Biochemist: The target is an isochorismatase-like domain-containing protein from Actinomycetes.

Its sequence: MSRTALLSMDHQVANLAHVPDGYLSAAGRALETARAAEIPVVHVVLRLRPGHVDVHPRNKIFGALPSGLFTEDDPNAAIHPDLAPRGDEIVVAKNRVSAFAGNNLQQILAAQDIDHLVLTGIATSGIVLSTALQAADLDYGVTVLSDACADPDPALHNTLLTQLLNRRGDVATTKEWAETLTPGA

The starting minibinder: MSEEKKEVKKALLELLKLVDEGKSEEFAAKFVEKFKDLAVKLVGDVMVDVFKDKGVVSSEEGRKKALRDLYEAAKGTPLFPKIAYFFMFY

Folding the sequences together gives this model.
Amino acid sequence: MSRTALLSMDHQVANLAHVPDGYLSAAGRALETARAAEIPVVHVVLRLRPGHVDVHPRNKIFGALPSGLFTEDDPNAAIHPDLAPRGDEIVVAKNRVSAFAGNNLQQILAAQDIDHLVLTGIATSGIVLSTALQAADLDYGVTVLSDACADPDPALHNTLLTQLLNRRGDVATTKEWAETLTPGA
Amino acid sequence: MSEEKKEVKKALLELLKLVDEGKSEEFAAKFVEKFKDLAVKLVGDVMVDVFKDKGVVSSEEGRKKALRDLYEAAKGTPLFPKIAYFFMFY
Repeated sequence: MSRTALLSMDHQVANLAHVPDGYLSAAGRALETARAAEIPVVHVVLRLRPGHVDVHPRNKIFGALPSGLFTEDDPNAAIHPDLAPRGDEIVVAKNRVSAFAGNNLQQILAAQDIDHLVLTGIATSGIVLSTALQAADLDYGVTVLSDACADPDPALHNTLLTQLLNRRGDVATTKEWAETLTPGA
Repeated sequence: MSEEKKEVKKALLELLKLVDEGKSEEFAAKFVEKFKDLAVKLVGDVMVDVFKDKGVVSSEEGRKKALRDLYEAAKGTPLFPKIAYFFMFY
């Protein structure tokens, strides 16, 4: 049976400290849309082990991080309360850029017969890009919600959505995506 | 850029001279003291503008040490999420 899941990705306090005005509302609407349609929501978070023992210093992104950042005790690694998990929504930790890195996300999705992923999160050039490319290579259908993704570089955000990600999956606003859930209603 | 952002930028560039003098811990302490009561978005916007220039500090090692010292100095202040954000994206 073919099913969709929404991935709400890296919506952690540290990642949301500097986002465009209105982003939290837009990401919240994506969550509400999925919940109203009974689409499973999976929350994906960056989590590193204490002392970053799971990170080699050669890693350009993660090897430069201070040792307290994104550990289990880091309050700024918590999911932002406006985007918090509800009920039995699954939370998956990853330890690199892609949502699939260092975890069992693929098994979780397969066990629920999920073959289409709707992606939201920060940044567009980070977890969104890496996850979309990997998901497409794993034969998932992919939809990226353009208003529920953000990047520190707005020009890069727009370029990725209009010239790359639209060739690996669909790019839609949350409203456009919601309209596909109730066609002919 | 707003006049307020220009004033914060000028102050930050002045403090960054301490990093080139090998005084990154003093830089970090003065950064927190000077900016902790300002709007977090204002400070964050200025940090992005300043630190996107890789030459703002004379060495990459000095730049990395300054950011690490800021991380430690900012703990327990409203600035801390903004410092953590910077490490993820800059």

Structural biologist: Nothing here is measured in a lab; the structures and the effects of changes are all computed predictions.

Biochemist: What does Phe89→Arg do to the binder?

Structural biologist: Phe89, in helix 5, rests against the target's Ala123 and Pro152. The mutant is predicted to bind more weakly than the start. Its placement is too uncertain to describe new contacts, but a charged side chain probably suits those nonpolar partners poorly.

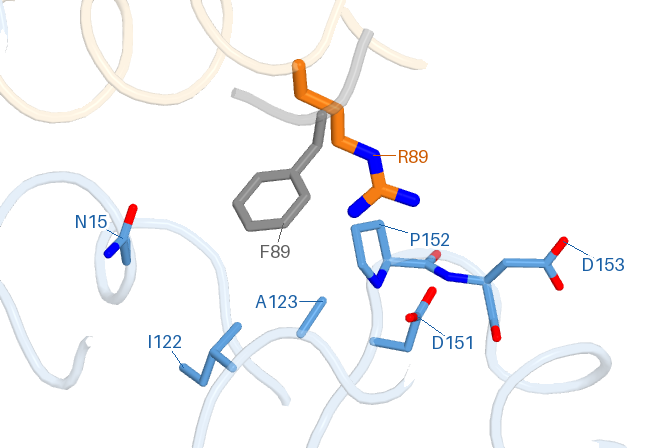
Phe89→Arg laid onto the starting pose, with the old side chain gray, the new one orange, and target residues including Ala123 and Pro152 blue. Dashes in these pictures mark polar contacts in a single prediction; the text goes by what most predictions agree on, which may be fewer bonds.

Biochemist: And Tyr85→Asn, in the same helix?

Structural biologist: Tyr85 lies against the target's Asn15 and His18 and hydrogen-bonds to the His18 backbone. The change is computed to be unfavorable, so the start remains the running best. No reliable bound arrangement emerges; asparagine may be too short to do the tyrosine's work.

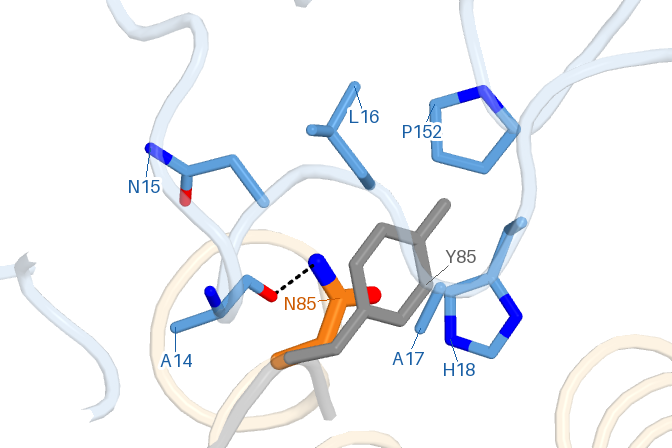
Tyr85→Asn, with target residues including Asn15, Ala17 and His18.

Biochemist: What about Phe87→Asn?

Structural biologist: Phe87, also in helix 5, touches the target's Pro66. This mutant is predicted to bind worse than the start. How it would sit is unclear, though a small amide is plausibly a poor partner for proline's hydrocarbon ring.

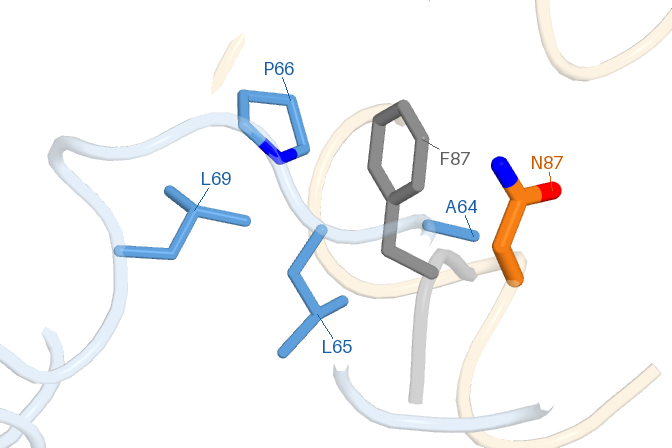
Phe87→Asn beside the target's Ala64, Leu65, Pro66 and Leu69.

Biochemist: How does Lys82→Leu fare?

Structural biologist: From helix 5, Lys82 contacts the target's Ala17 and His18, hydrogen-bonding to the Ala17 backbone and to His18. The mutant is predicted to bind much more tightly and becomes the running best. Leucine only grazes those residues, but the binder's Asp45 gains a backbone hydrogen bond to His18, and its Ala84 meets the target's Asn76. Removing a charge that is costly to bury may let the surrounding interface settle.

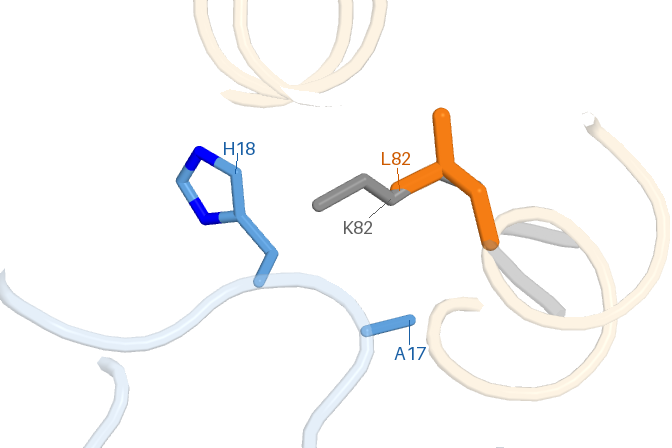
Lys82→Leu next to the target's Ala17 and His18.

Biochemist: With Leu82 in place, what does Phe87→Leu do?

Structural biologist: It replaces the ring that meets the target's Pro66. The mutant is predicted to bind better, so Leu87 joins Leu82 in the running best. Leucine touches both Pro66 and Leu69 of the target. The binder's Arg68 now reaches Pro66 and its Phe89 reaches the target's Ile122, while its Ala84 loses Leu69. Given the asparagine result, this site seems to favor a compact side chain that is still hydrophobic.

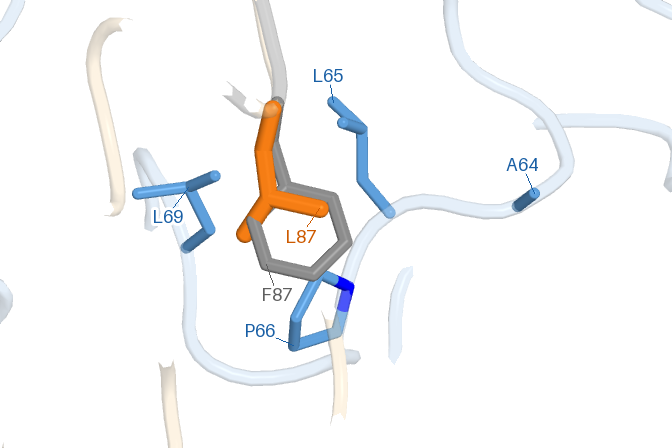
Phe87→Leu, with target residues including Pro66 and Leu69.

Biochemist: What happens with Ala29→Lys?

Structural biologist: Ala29 sits in helix 2 and has no consistent contact with the target. Predicted binding is about the same, and the change is not kept. Lysine finds no lasting partner either, which probably explains the indifference.

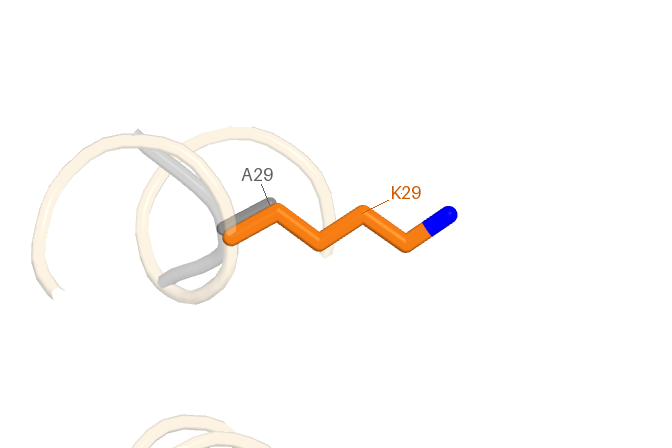
Ala29→Lys, with no target residue near enough to be drawn.

Biochemist: And Phe89→Gln?

Structural biologist: In the running best, Phe89 nestles among the target's Asn15, Ile122, Ala123 and Pro152. The change is computed to be strongly unfavorable. Glutamine retains only Pro152, although the binder's Leu82 gains contact with the target's His18. Together with the arginine result, this suggests that the patch needs a broad nonpolar surface over it.

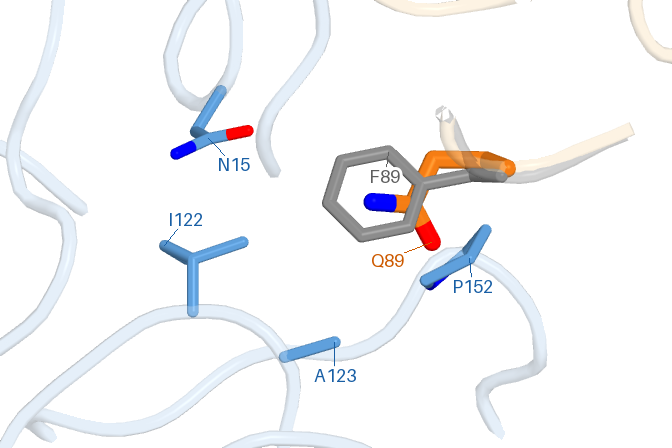
Phe89→Gln among the target's Asn15, Ile122, Ala123 and Pro152.

Biochemist: What about Gly44→Asn, in helix 3?

Structural biologist: Gly44 just brushes the target's His18. The mutant is predicted to bind far more weakly than the running best. Asparagine hydrogen-bonds to the backbone of the target's Ala17, but the binder's neighboring Asp45 loses its hydrogen bonds to His18. The added side chain seems to disrupt a more valuable interaction than it creates.

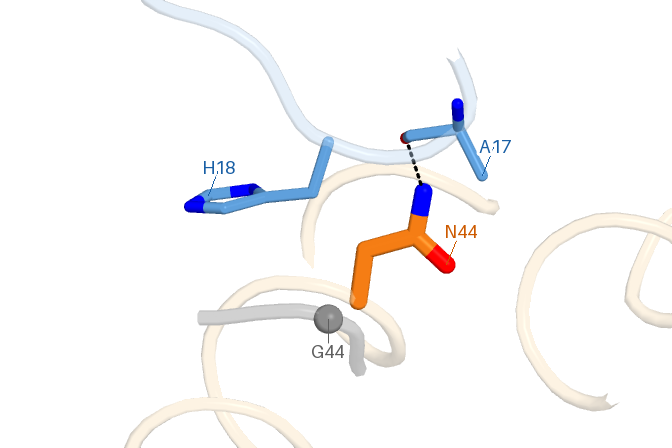
Gly44→Asn beside the target's Ala17 and His18.

Biochemist: How does Phe80→Asp compare with the running best?

Structural biologist: Phe80, early in helix 5, leans on the target's Asn76. The change is computed to be roughly neutral and is not carried forward. Aspartate hydrogen-bonds to Asn76, so a polar interaction may make up for the lost packing.

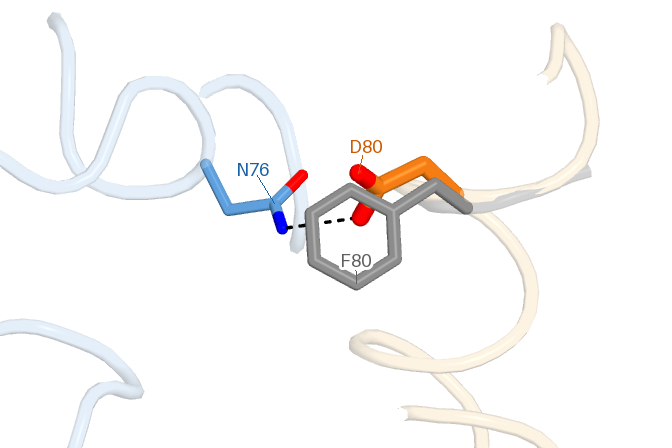
Phe80→Asp next to the target's Asn76.

Biochemist: And Phe80→Tyr?

Structural biologist: This adds a hydroxyl to the same ring beside the target's Asn76. The mutant is predicted to bind about as well as the running best, so Phe80 stays. Tyrosine keeps the contact, and the position appears to tolerate quite different chemistry.

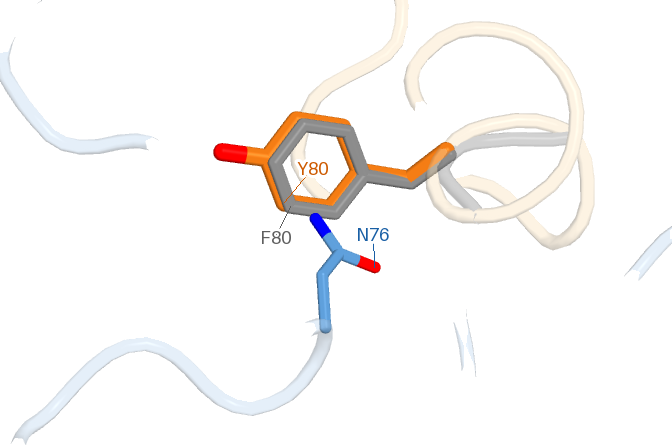
Phe80→Tyr with the target's Asn76.

Biochemist: What does Ala84→Ile do?

Structural biologist: Ala84, in helix 5, also touches the target's Asn76. This mutant is predicted to bind worse. Isoleucine keeps Asn76 and adds the target's Ala14, Leu69 and Phe70. Despite some gains elsewhere, the binder's Val48, Pro81 and Leu87 lose the target's His18, Val13 and Leu69, respectively. The branched side chain may win its own contacts by prying others apart.

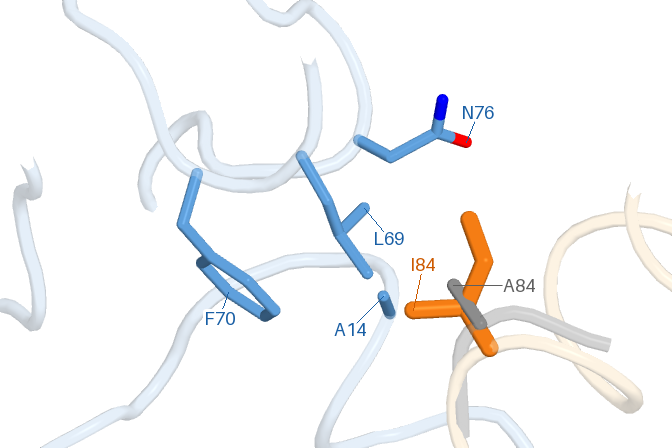
Ala84→Ile among the target's Ala14, Leu69, Phe70 and Asn76.

Biochemist: How about Gly44→Gln?

Structural biologist: The glycine makes only that glancing contact with the target's His18. Replacing it is computed to be highly unfavorable. Glutamine lies against His18 and hydrogen-bonds to it, while the binder's Asp45 again loses its bonds there. Both amides displace the same interaction, which suggests that glycine is useful because it leaves room.

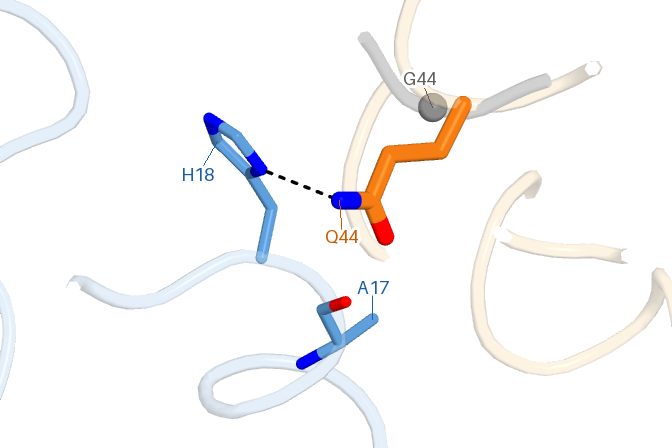
Gly44→Gln near the target's Ala17 and His18.

Biochemist: What comes of Val56→Ser?

Structural biologist: Val56 lies in a binder loop, without a stable partner on the target. Predicted binding is essentially unchanged, and valine stays. Serine does not engage the target either, and a new contact between the binder's Leu82 and the target's Ala17 apparently matters little.

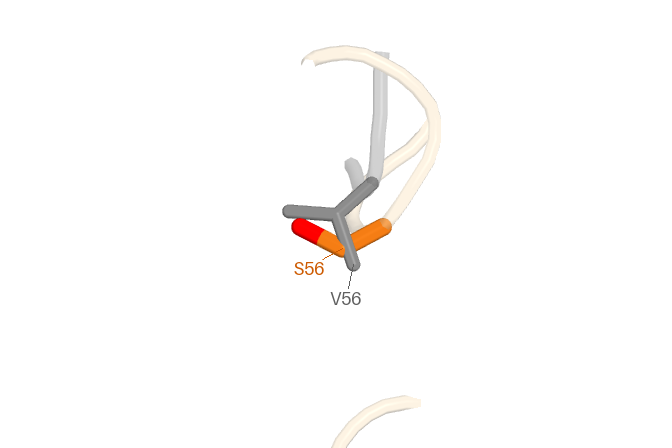
Val56→Ser, with no target residue close enough to show.

Biochemist: And Ala84→Lys?

Structural biologist: Here the small methyl group by the target's Asn76 gives way to a long, charged chain. The mutant is predicted to bind much worse. Lysine touches the target's Ala14, Leu69 and Asn76 and forms a salt bridge with its Asp74. However, the binder shifts, and its Arg68, Tyr71 and Phe80 come away from Pro66, Leu69 and Asn76, respectively. As with isoleucine, bulk is the likely problem, even with a salt bridge on offer.

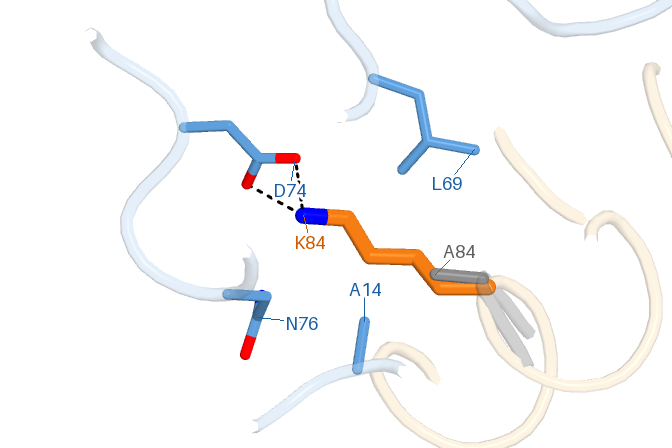
Ala84→Lys among the target's Ala14, Leu69, Asp74 and Asn76.

Biochemist: What does Leu82→Phe do?

Structural biologist: Leu82 only skims the target's Ala17 and His18. With phenylalanine, the binder is predicted to bind far more weakly. The ring presses on His18, the binder's Val48 trades His18 for the target's Pro152, and its Ala84 and Tyr85 lose the target's Asn76 and Ala17, respectively. A salt bridge appears between the binder's Lys52 and the target's Asp153, but does not compensate. The ring probably crowds the region around His18.

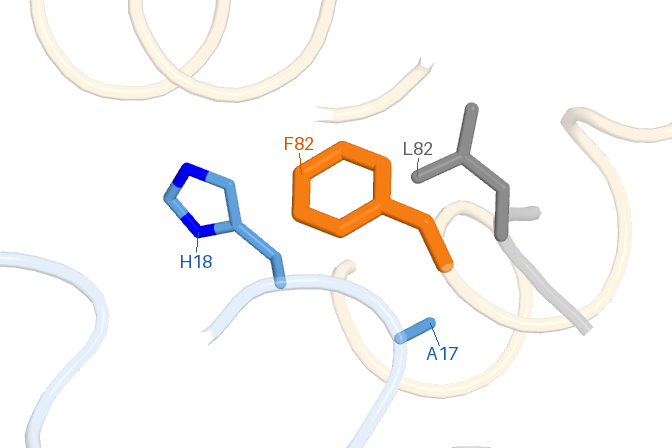
Leu82→Phe beside the target's Ala17 and His18.

Biochemist: How does Tyr85→Met fare?

Structural biologist: In the running best, Tyr85 covers the target's Asn15, Ala17 and His18 and hydrogen-bonds to the His18 backbone. The change is computed to be unfavorable. Methionine keeps Ala17 and His18 but loses Asn15 and the hydrogen bond, and the binder's Val48 slips off His18. Since asparagine also falls short, the site seems to use both ring and hydroxyl.

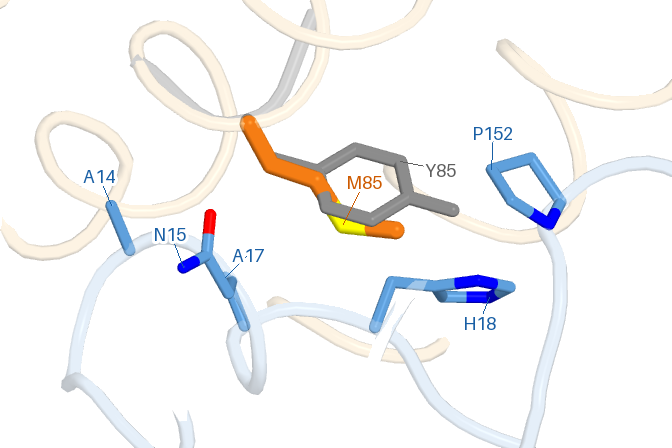
Tyr85→Met, with target residues including Asn15, Ala17 and His18.

Biochemist: Which design is best overall?

Structural biologist: The one carrying Lys82→Leu and Phe87→Leu. It is predicted to bind much more tightly than the start, and its interface is modelled with confidence.

Its sequence: MSEEKKEVKKALLELLKLVDEGKSEEFAAKFVEKFKDLAVKLVGDVMVDVFKDKGVVSSEEGRKKALRDLYEAAKGTPLFPLIAYFLMFY

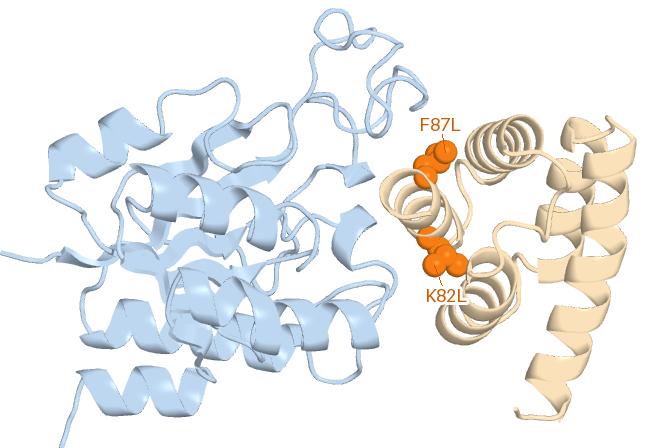
The whole final complex, with the target pale blue, the binder pale orange, and the changed side chains Leu82 and Leu87 as orange spheres.

Biochemist: So what does this target want from a binder?

Structural biologist: The predictions favor a largely hydrophobic helix 5 with closely matched side-chain sizes. That means phenylalanine at binder position 89 against the target's Ile122, Ala123 and Pro152, tyrosine at 85 to pack and hydrogen-bond at His18, and leucine at 87 against Pro66 and Leu69. At 82, leucine is strongly preferred to lysine or phenylalanine.

They also favor keeping the binder's Gly44 and Ala84 small and preserving the hydrogen bonds from its Asp45 to the target's His18. The binder's Met88 covers the target's Leu46, Leu65 and Phe70, and its Tyr71 meets Pro66 and Leu69, though no mutant tests Asp45, Tyr71 or Met88 directly. Binder positions 29, 56 and 80 tolerate the changes tried.

The predictions argue against polar replacements at 87 and 89, giving up the tyrosine at 85, and extra bulk at 44, 82 or 84, where new contacts come at the expense of existing ones.